Client: My starting design is a nanobody against a DUF6194 domain-containing protein from Actinomycetes.

The nanobody: QWQLVESGGGLVQAGGSLRLSCTASGFTFSDKEMGWYRQTAGNEREWVALIIDDGNTFYADSVKGRFTISRDNAKNTVYLQMNSLKPEDTAVYYCTAKPSVPHPIFGIKYWGQGTPVTVSS

The target: MPDDDPQPPADAPAEAPDDAPDDAPDNAPGGALGVDDVLHHASLLPGVVVETAAEGSDAPAAAWGDSFVTYDPDGTADRSRWQPFATVVTSDYPGFDESSRLDRPGVFRVNLGVGRELFAELLGYPPAAAAEHAGEVDPATSDVWLPHPAYAAQGWVAVVRPGARTGERLRRLLEQTHARAAARYRRG

Folding the sequences together gives this model.
């Protein structure tokens, strides 16, 4: 447990009773979004298909519980144009993607393929410079914008346990990345 | 018209080595993530290794240090060098291709037909 973690505040107001109460696990930041909140918002965007790899499905067991947000307005079965613009992951992948420590109860990470401009707006450097900035922020930090631990060079950002600090921007980024995905779909 | 064709499987003694190859056609190879999965009878397919389009490689813990994935974009071919083989490595090995997305397992667009590997004793 992070006694060393400078949780800001004993002096941060627990005195925000008018803020929405945290219905997530007791250790969630106030105003936390759940997986279902994120997926529901995405599902309202035109042409979006949300797929969740269900337990017992044909998806590999390690992927069960993960969700994929694609722009697929034609509903094509043949996945020839399948390209998620956002994903929601709920567990670590040993050997590949484990630095966010998602194997904690109730912890998930939203990943978004935001592209070069939005990546730089969010993080202050371009995707091409991601390796130079590796390690500046703990990838397990909740409710902050992060480079994706493996795909930052490809223009992907992440947020662990989105809440009051990132949640409004997350909704807008879902809309913006949807728009980018739609534009790319029409070109090709 | 997309194809993935594996080769190099077979029977090998424990401690031995095999090199699997997979040749791709019908899509742009250089911008795809290429990978290997394996499946034992009655079980789900298990991720083994992934090489992403920038050349970075990732391995399941069970094979790390023993297996090496590599690619040759000029030949549209991905390889799996399997060293220090153990009986538990016995499986059908599948080559895979998927677009570059931040998920090593889900989103696989193409699967090869599989090449059997048997590690005896």
């Amino acid at each position: 447990m992070p006694d060393d973690d400078p949780q800001p505040p004993a002096d941060a107001p627990a005195e925000a009773p008018d803020d929405a109460p945290d219905d997530a696990p007791d250790n969630a930041p106030g105003g936390a979004l759940g997986v279902d909140d994120v997926l529901h918002h995405a599902s309202l965007l035109p042409g979006v298909v949300v797929e969740t790899a269900a337990e017992g499905s044909d998806a590999p067991a390690a992927a069960w519980g993960d969700s994929f947000v694609t722009y697929d307005p034609d509903g094509t079965a043949d996945r020839s144009r399948w390209q998620p613009f956002a994903t929601v992951v709920t567990s670590d992948y040993p050997g590949f993607d484990e630095s966010s420590r998602l194997d904690r109860p109730g912890v998930f990470r939203v990943n978004l393929g935001v592209g070069r401009e939005l990546f730089a707006e969010l993080l202050g450097y371009p995707p091409a410079a991601a390796a130079e900035h590796a390690g500046e922020v703990d990838p397990a930090t909740s409710d902050v914008w992060l480079p994706h631990p493996a795909y930052a060079a490809q223009g992907w950002v992440a947020v662990v346990r989105p809440g009051a600090r990132t949640g409004e921007r997350l909704r807008r980024l879902l809309e913006q990345t949807h728009a980018r995905a739609a534009a790319r779909y029409r070109r090709g | 018209q997309w194809q993935l064709v594996e080769s190099g499987g077979g029977l090998v003694q424990a401690g031995g080595s095999l090199r699997l190859s997979c040749t791709a056609s019908g899509f742009t190879f250089s911008d795809k993530e290429m990978g290997w999965y394996r499946q034992t009878a009655g079980n789900e397919r298990e991720w083994v290794a992934l090489i992403i389009d920038d050349g970075n490689t990732f391995y399941a813990d069970s094979v790390k240090g023993r297996f090496t994935i590599s690619r040759d974009n000029a030949k549209n071919t991905v390889y799996l060098q399997m060293n220090s083989l153990k009986p538990e490595d016995t499986a059908v090995y599948y080559c895979t291709a998927k677009p570059s997305v931040p998920h090593p397992i889900f989103g696989i667009k193409y699967w090869g037909q599989g090449t059997p590997v048997t590690v005896s004793s």

How does it sit, numbering each chain sequentially rather than by an antibody scheme?

Consultant: Its CDR3 loop supplies most of the interface. Binder residues 101 to 106 lie against a ring-rich target surface that includes Phe68, Trp82, Tyr93, Tyr151 and Trp156, while binder Trp47, Leu50 and Phe58 gather around target Phe96. All structures and binding outcomes here are computed predictions, not measurements.

Client: Would swapping the starting design for a candidate with serine 100 to leucine, in CDR3, improve our hit?

Consultant: No, it's predicted to be a lateral change. Ser100 has a backbone hydrogen bond with target Gln83, whereas leucine only grazes that residue and target Tyr151, Gln154 and Trp156. The added bulk apparently finds no seat, and the start remains the incumbent, our best so far.

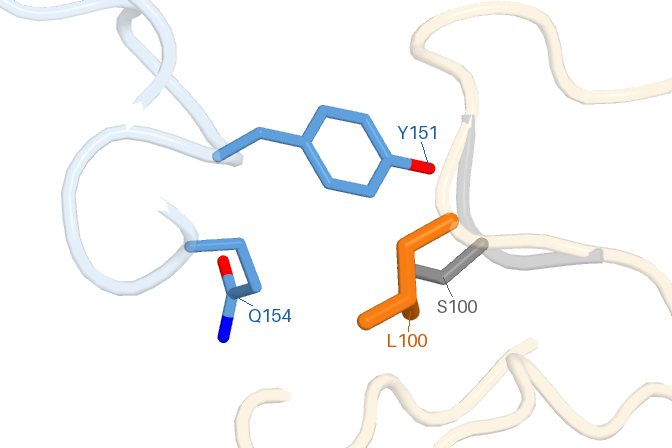
Serine 100 to leucine, with the old side chain gray, the new one orange, and target Tyr151 and Gln154 blue. Each close-up shows one of several predicted models, with close polar atoms joined by dashes; some don't hold up in repeat predictions, and the text doesn't count them.

Client: True or false: proline 102 to threonine, in CDR3, would outperform the incumbent.

Consultant: False, the two are predicted to tie. Threonine keeps proline's packing against target Tyr151 and Trp156 but loses His148, and the pose shifts. Another compact residue seems acceptable, though proline stays.

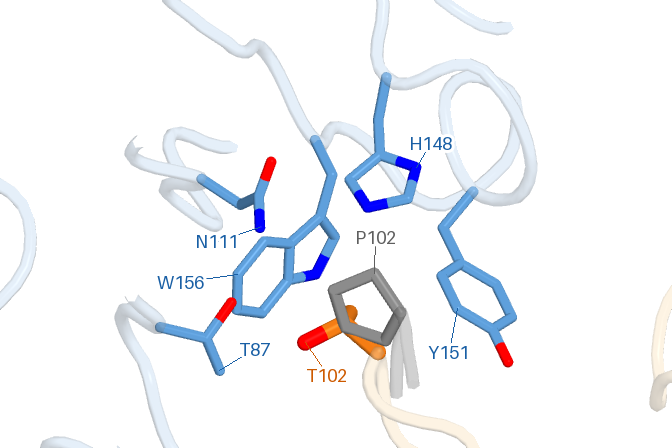
Proline 102 to threonine, beside target His148, Tyr151 and Trp156.

Client: Does a candidate with valine 101 to histidine, next door, bind more tightly?

Consultant: Yes, its modelled binding is tighter. Histidine keeps the backbone hydrogen bond to target Tyr151 and rests against Trp156 instead of Pro84. Binder Ser100 and Phe106 also gain packing on target Tyr151 and Ala53, respectively. A flat ring may suit these aromatic surroundings better than a short branched chain. This becomes the incumbent.

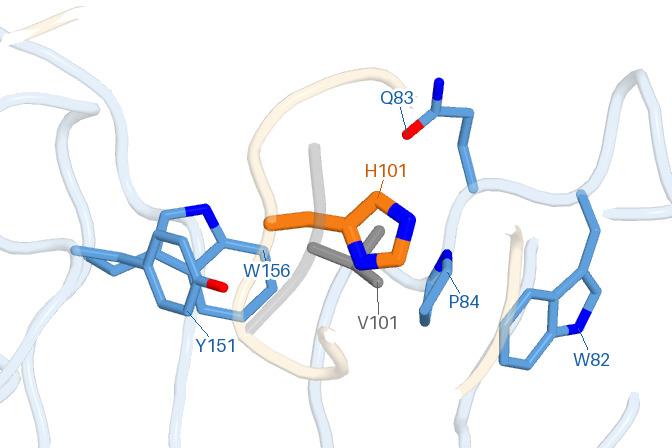
Valine 101 to histidine, near target Pro84, Tyr151 and Trp156.

Client: Would aspartate 53 to serine, in CDR2, improve our hit?

Consultant: No, the prediction is a sideways move, so aspartate stays. Serine gives up the hydrogen bond to target Gln154 and scarcely reaches it, suggesting that this bond alone is worth little.

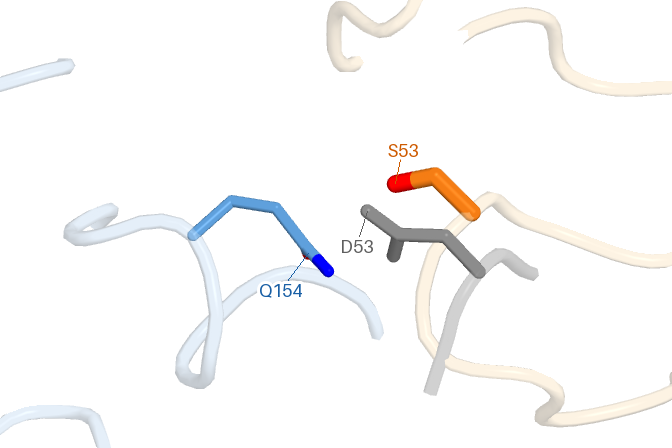
Aspartate 53 to serine, beside target Gln154.

Client: True or false: histidine 103 to serine, in CDR3, would outperform the incumbent.

Consultant: True, it is expected to, and the edit carries forward. Histidine lies against target Ala63, Asp66, Phe68 and Tyr93, hydrogen bonding to the last, while serine keeps only Phe68. Those losses don't explain the gain. Perhaps the ring is cramped, or costly to strip of water.

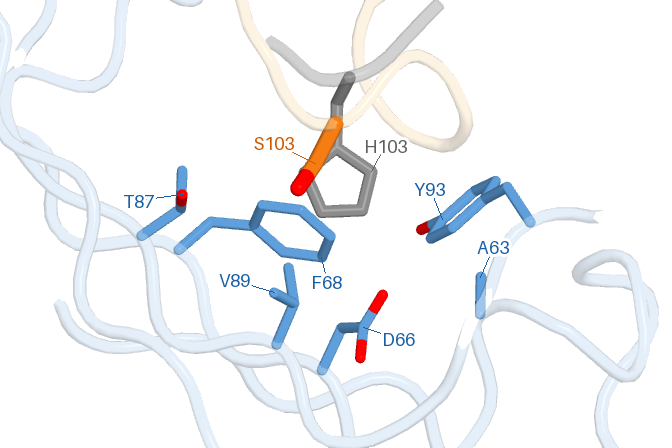
Histidine 103 to serine, among target Ala63, Asp66, Phe68 and Tyr93.

Client: Does proline 99 to asparagine, early in CDR3, tighten binding?

Consultant: Yes, predicted binding is tighter, making this the incumbent. Proline skims target Trp82 and Gln83, and asparagine only skims Gln83. However, binder His101 gains packing on target Gln83 and a hydrogen bond to the backbone of target Pro84, which binder Phe106 now touches too. Removing proline's backbone constraint may let the loop settle.

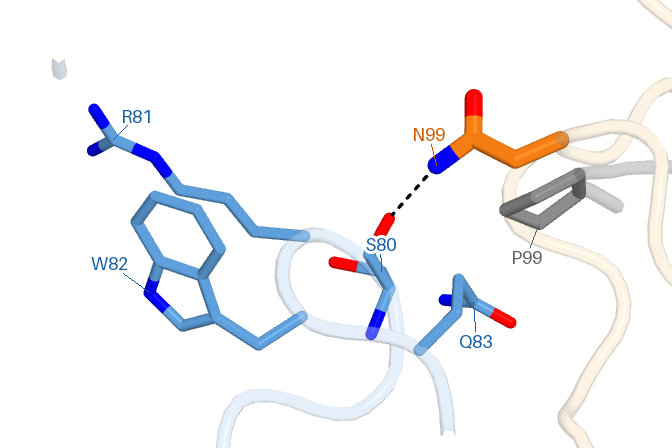
Proline 99 to asparagine, alongside target Ser80, Arg81, Trp82 and Gln83.

Client: Would changing histidine 101 back to valine now improve our hit?

Consultant: No, it's a predicted setback, so histidine stays. Valine retains the contacts with target Tyr151 and Trp156 but loses the packing on Gln83 and Pro84, and its side chain cannot hydrogen bond to the Pro84 backbone. New contacts elsewhere apparently fail to compensate.

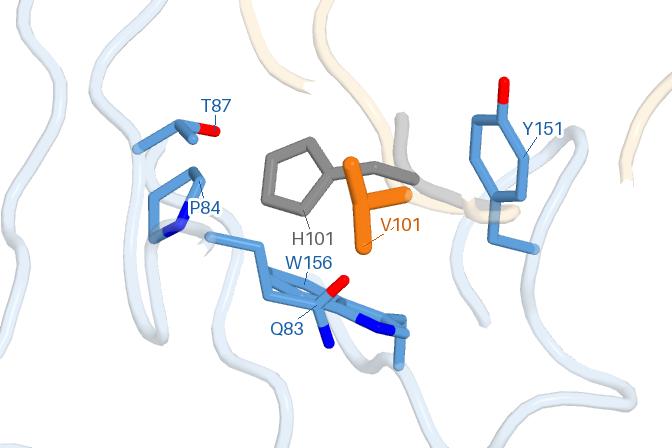
Histidine 101 to valine, near target Gln83, Pro84, Tyr151 and Trp156.

Client: True or false: aspartate 53 to threonine would outperform the incumbent.

Consultant: True, by the predictions, and it takes over. Threonine preserves the hydrogen bond to target Gln154, and neighbouring binder Asp54 gains contact with target Ala153. Since serine only ties with aspartate, removing the charge is probably not enough. Threonine's branched shape may help position CDR2.

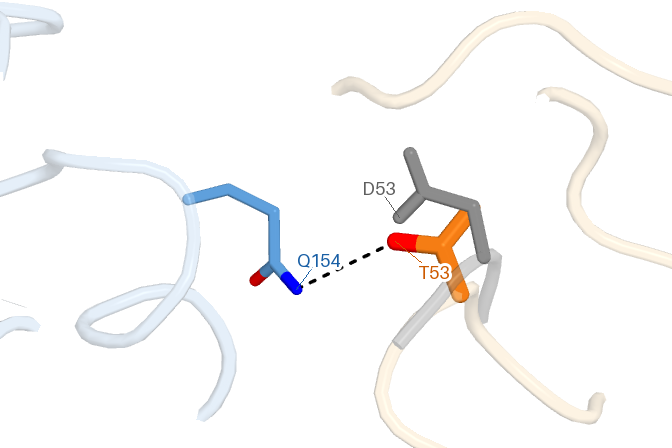
Aspartate 53 to threonine, beside target Gln154.

Client: Does a candidate with phenylalanine 106 to isoleucine, in CDR3, bind more tightly?

Consultant: No, computed binding is essentially unchanged. Isoleucine still meets target Phe68 and Pro84, and trades Arg79 for Trp82. A hydrophobic side chain seems able to serve here without a ring. Phenylalanine stays.

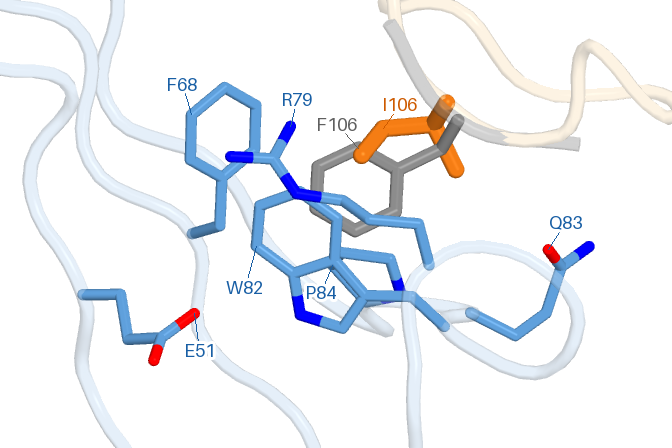
Phenylalanine 106 to isoleucine, among target Phe68, Arg79, Trp82 and Pro84.

Client: Would phenylalanine 106 to tyrosine improve our hit?

Consultant: No, it's modelled as a lateral change, and the incumbent holds. Tyrosine hydrogen bonds to target Glu51 and keeps Phe68, exchanging Arg79 and Pro84 for Ala53, Ala59 and Trp82. Binder Asn99 meanwhile loses its bond to the backbone of target Ser80, so gains and losses may cancel.

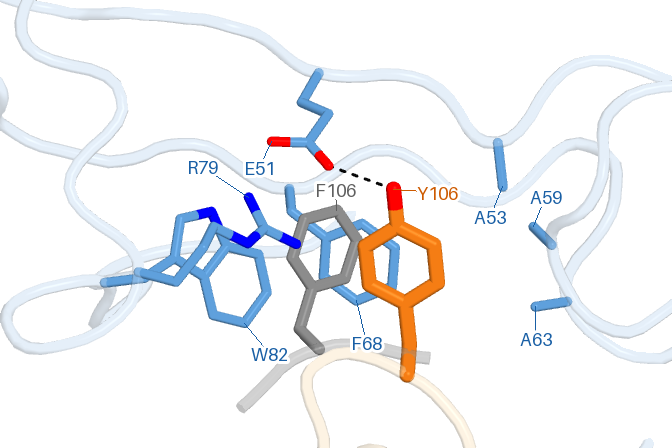
Phenylalanine 106 to tyrosine, with the old binder laid onto the new pose, near target Glu51, Phe68 and Trp82.

Client: True or false: glutamate 33 to glycine, in CDR1, would outperform the incumbent.

Consultant: False, a tie is predicted, and glutamate stays. It touches and hydrogen bonds to target Tyr151, while glycine makes no lasting contact. Binder Ser100 picks up packing against that tyrosine, possibly offsetting the loss.

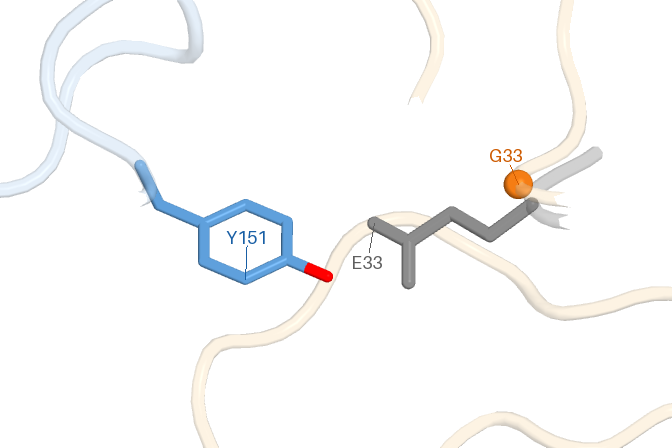
Glutamate 33 to glycine, beside target Tyr151.

Client: Does proline 102 to phenylalanine tighten binding?

Consultant: No; predicted binding is far weaker, so proline stays. Phenylalanine leaves proline's place against target His148, Tyr151 and Trp156 and lies on Phe68 and Pro84. The pose shifts, and binder His101 loses both its packing and its hydrogen bond with target Pro84. Given that threonine is tolerated, the likely problem is size.

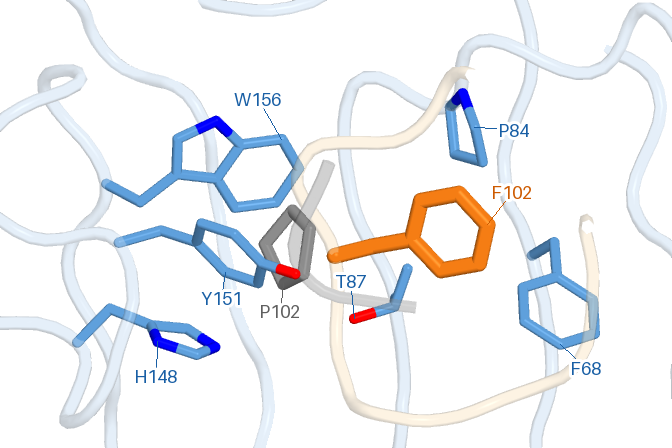
Proline 102 to phenylalanine, among target Phe68, Pro84, His148, Tyr151 and Trp156.

Client: Would swapping in tyrosine 59 to lysine, in CDR2, improve our hit?

Consultant: No, the candidate is expected to be level with the incumbent, which stays. Either residue merely brushes target Gly95, so the ring probably has little to lose and the positive charge little to gain.

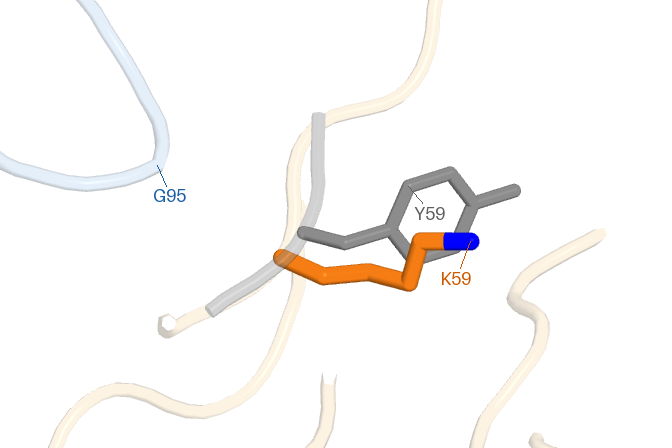
Tyrosine 59 to lysine, near target Gly95.

Client: True or false: tyrosine 59 to glutamate would outperform the incumbent.

Consultant: False, they tie in the predictions, and tyrosine stays. Glutamate also hardly reaches target Gly95, and binder Thr53 and Asp54 lose their contacts with target Gln154 and Ala153 at no evident cost. With either charge tolerated, position 59 looks peripheral.

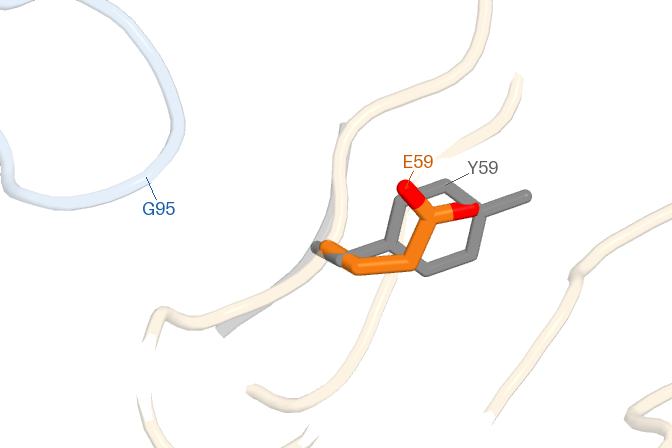
Tyrosine 59 to glutamate, near target Gly95.

Client: Does a candidate with aspartate 54 to leucine, in CDR2, bind more tightly?

Consultant: No; modelled binding is weaker, so aspartate stays. It sits against target Ala153, whereas leucine only grazes Ala153 and Gln154. Binder Thr53 loses its bond to target Gln154, and binder Phe58 leaves target Ala150. A larger, oily side chain may unsettle this polar stretch of loop.

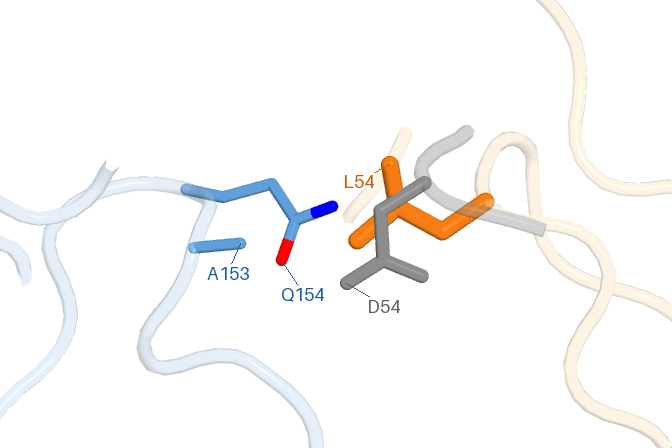
Aspartate 54 to leucine, beside target Ala153 and Gln154.

Client: Would histidine 101 to tyrosine improve our hit?

Consultant: Yes, it's a predicted improvement and becomes the incumbent. Tyrosine keeps the backbone bond to target Tyr151 and the packing on Pro84, gaining Trp82 while giving up Gln83, Trp156 and the Pro84 hydrogen bond. Binder Asn99 gains a bond to the backbone of target Trp82, and binder Asp54 replaces Thr53 as the partner of target Gln154. The larger ring plausibly fits this surface better.

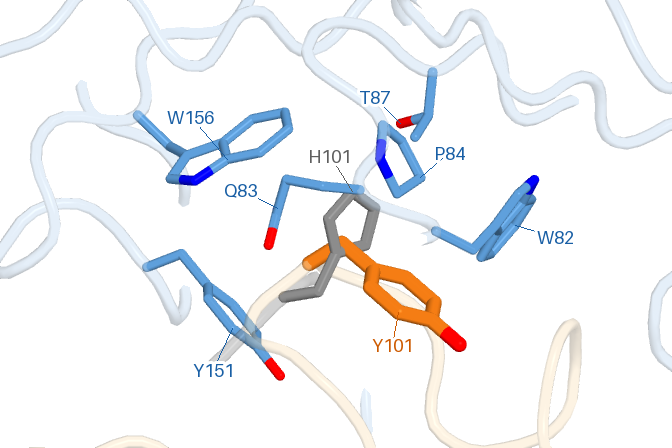
Histidine 101 to tyrosine, among target Trp82, Gln83, Pro84, Tyr151 and Trp156.

Client: Which candidate ranks highest overall?

Consultant: That one, which differs from the start by Thr53, Asn99, Tyr101 and Ser103. It is predicted to bind far better than the start, with a confidently modelled interface.

Its sequence: QWQLVESGGGLVQAGGSLRLSCTASGFTFSDKEMGWYRQTAGNEREWVALIITDGNTFYADSVKGRFTISRDNAKNTVYLQMNSLKPEDTAVYYCTAKNSYPSPIFGIKYWGQGTPVTVSS

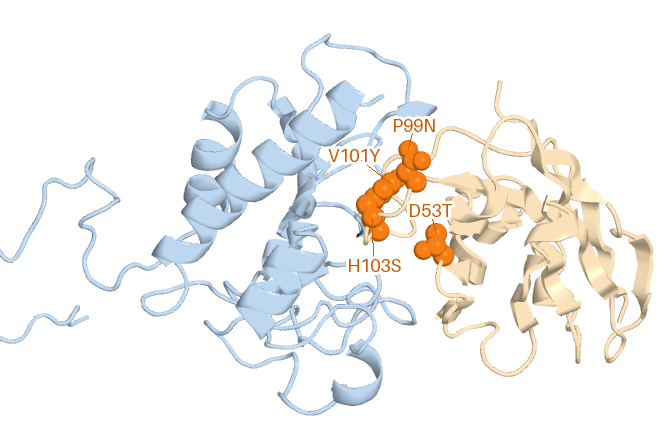
The whole final complex, with the target pale blue, the binder pale orange and side chains that differ from the start as orange spheres.

Client: What does this target want from a binder?

Consultant: The predictions favor a CDR3 shaped to its aromatic surface. That means a ring at binder position 101, preferably tyrosine, against target Trp82 and Pro84, and a compact residue at 102 against target Tyr151 and Trp156. They prefer small serine to histidine at 103, and asparagine to proline at 99. At 106, phenylalanine, isoleucine and tyrosine all cover target Phe68 and fare alike.

Around that core, binder Trp47, Leu50, Phe58 and Pro104 enclose target Phe96, and binder Ile105 meets target Tyr93, though no candidate tests those positions. In CDR2, the predictions favor threonine at 53 and aspartate at 54, near target Gln154, while binder positions 33, 59 and 100 tolerate the edits tried. They argue against valine at 101, leucine at 54 and, most strongly, a bulky ring at 102.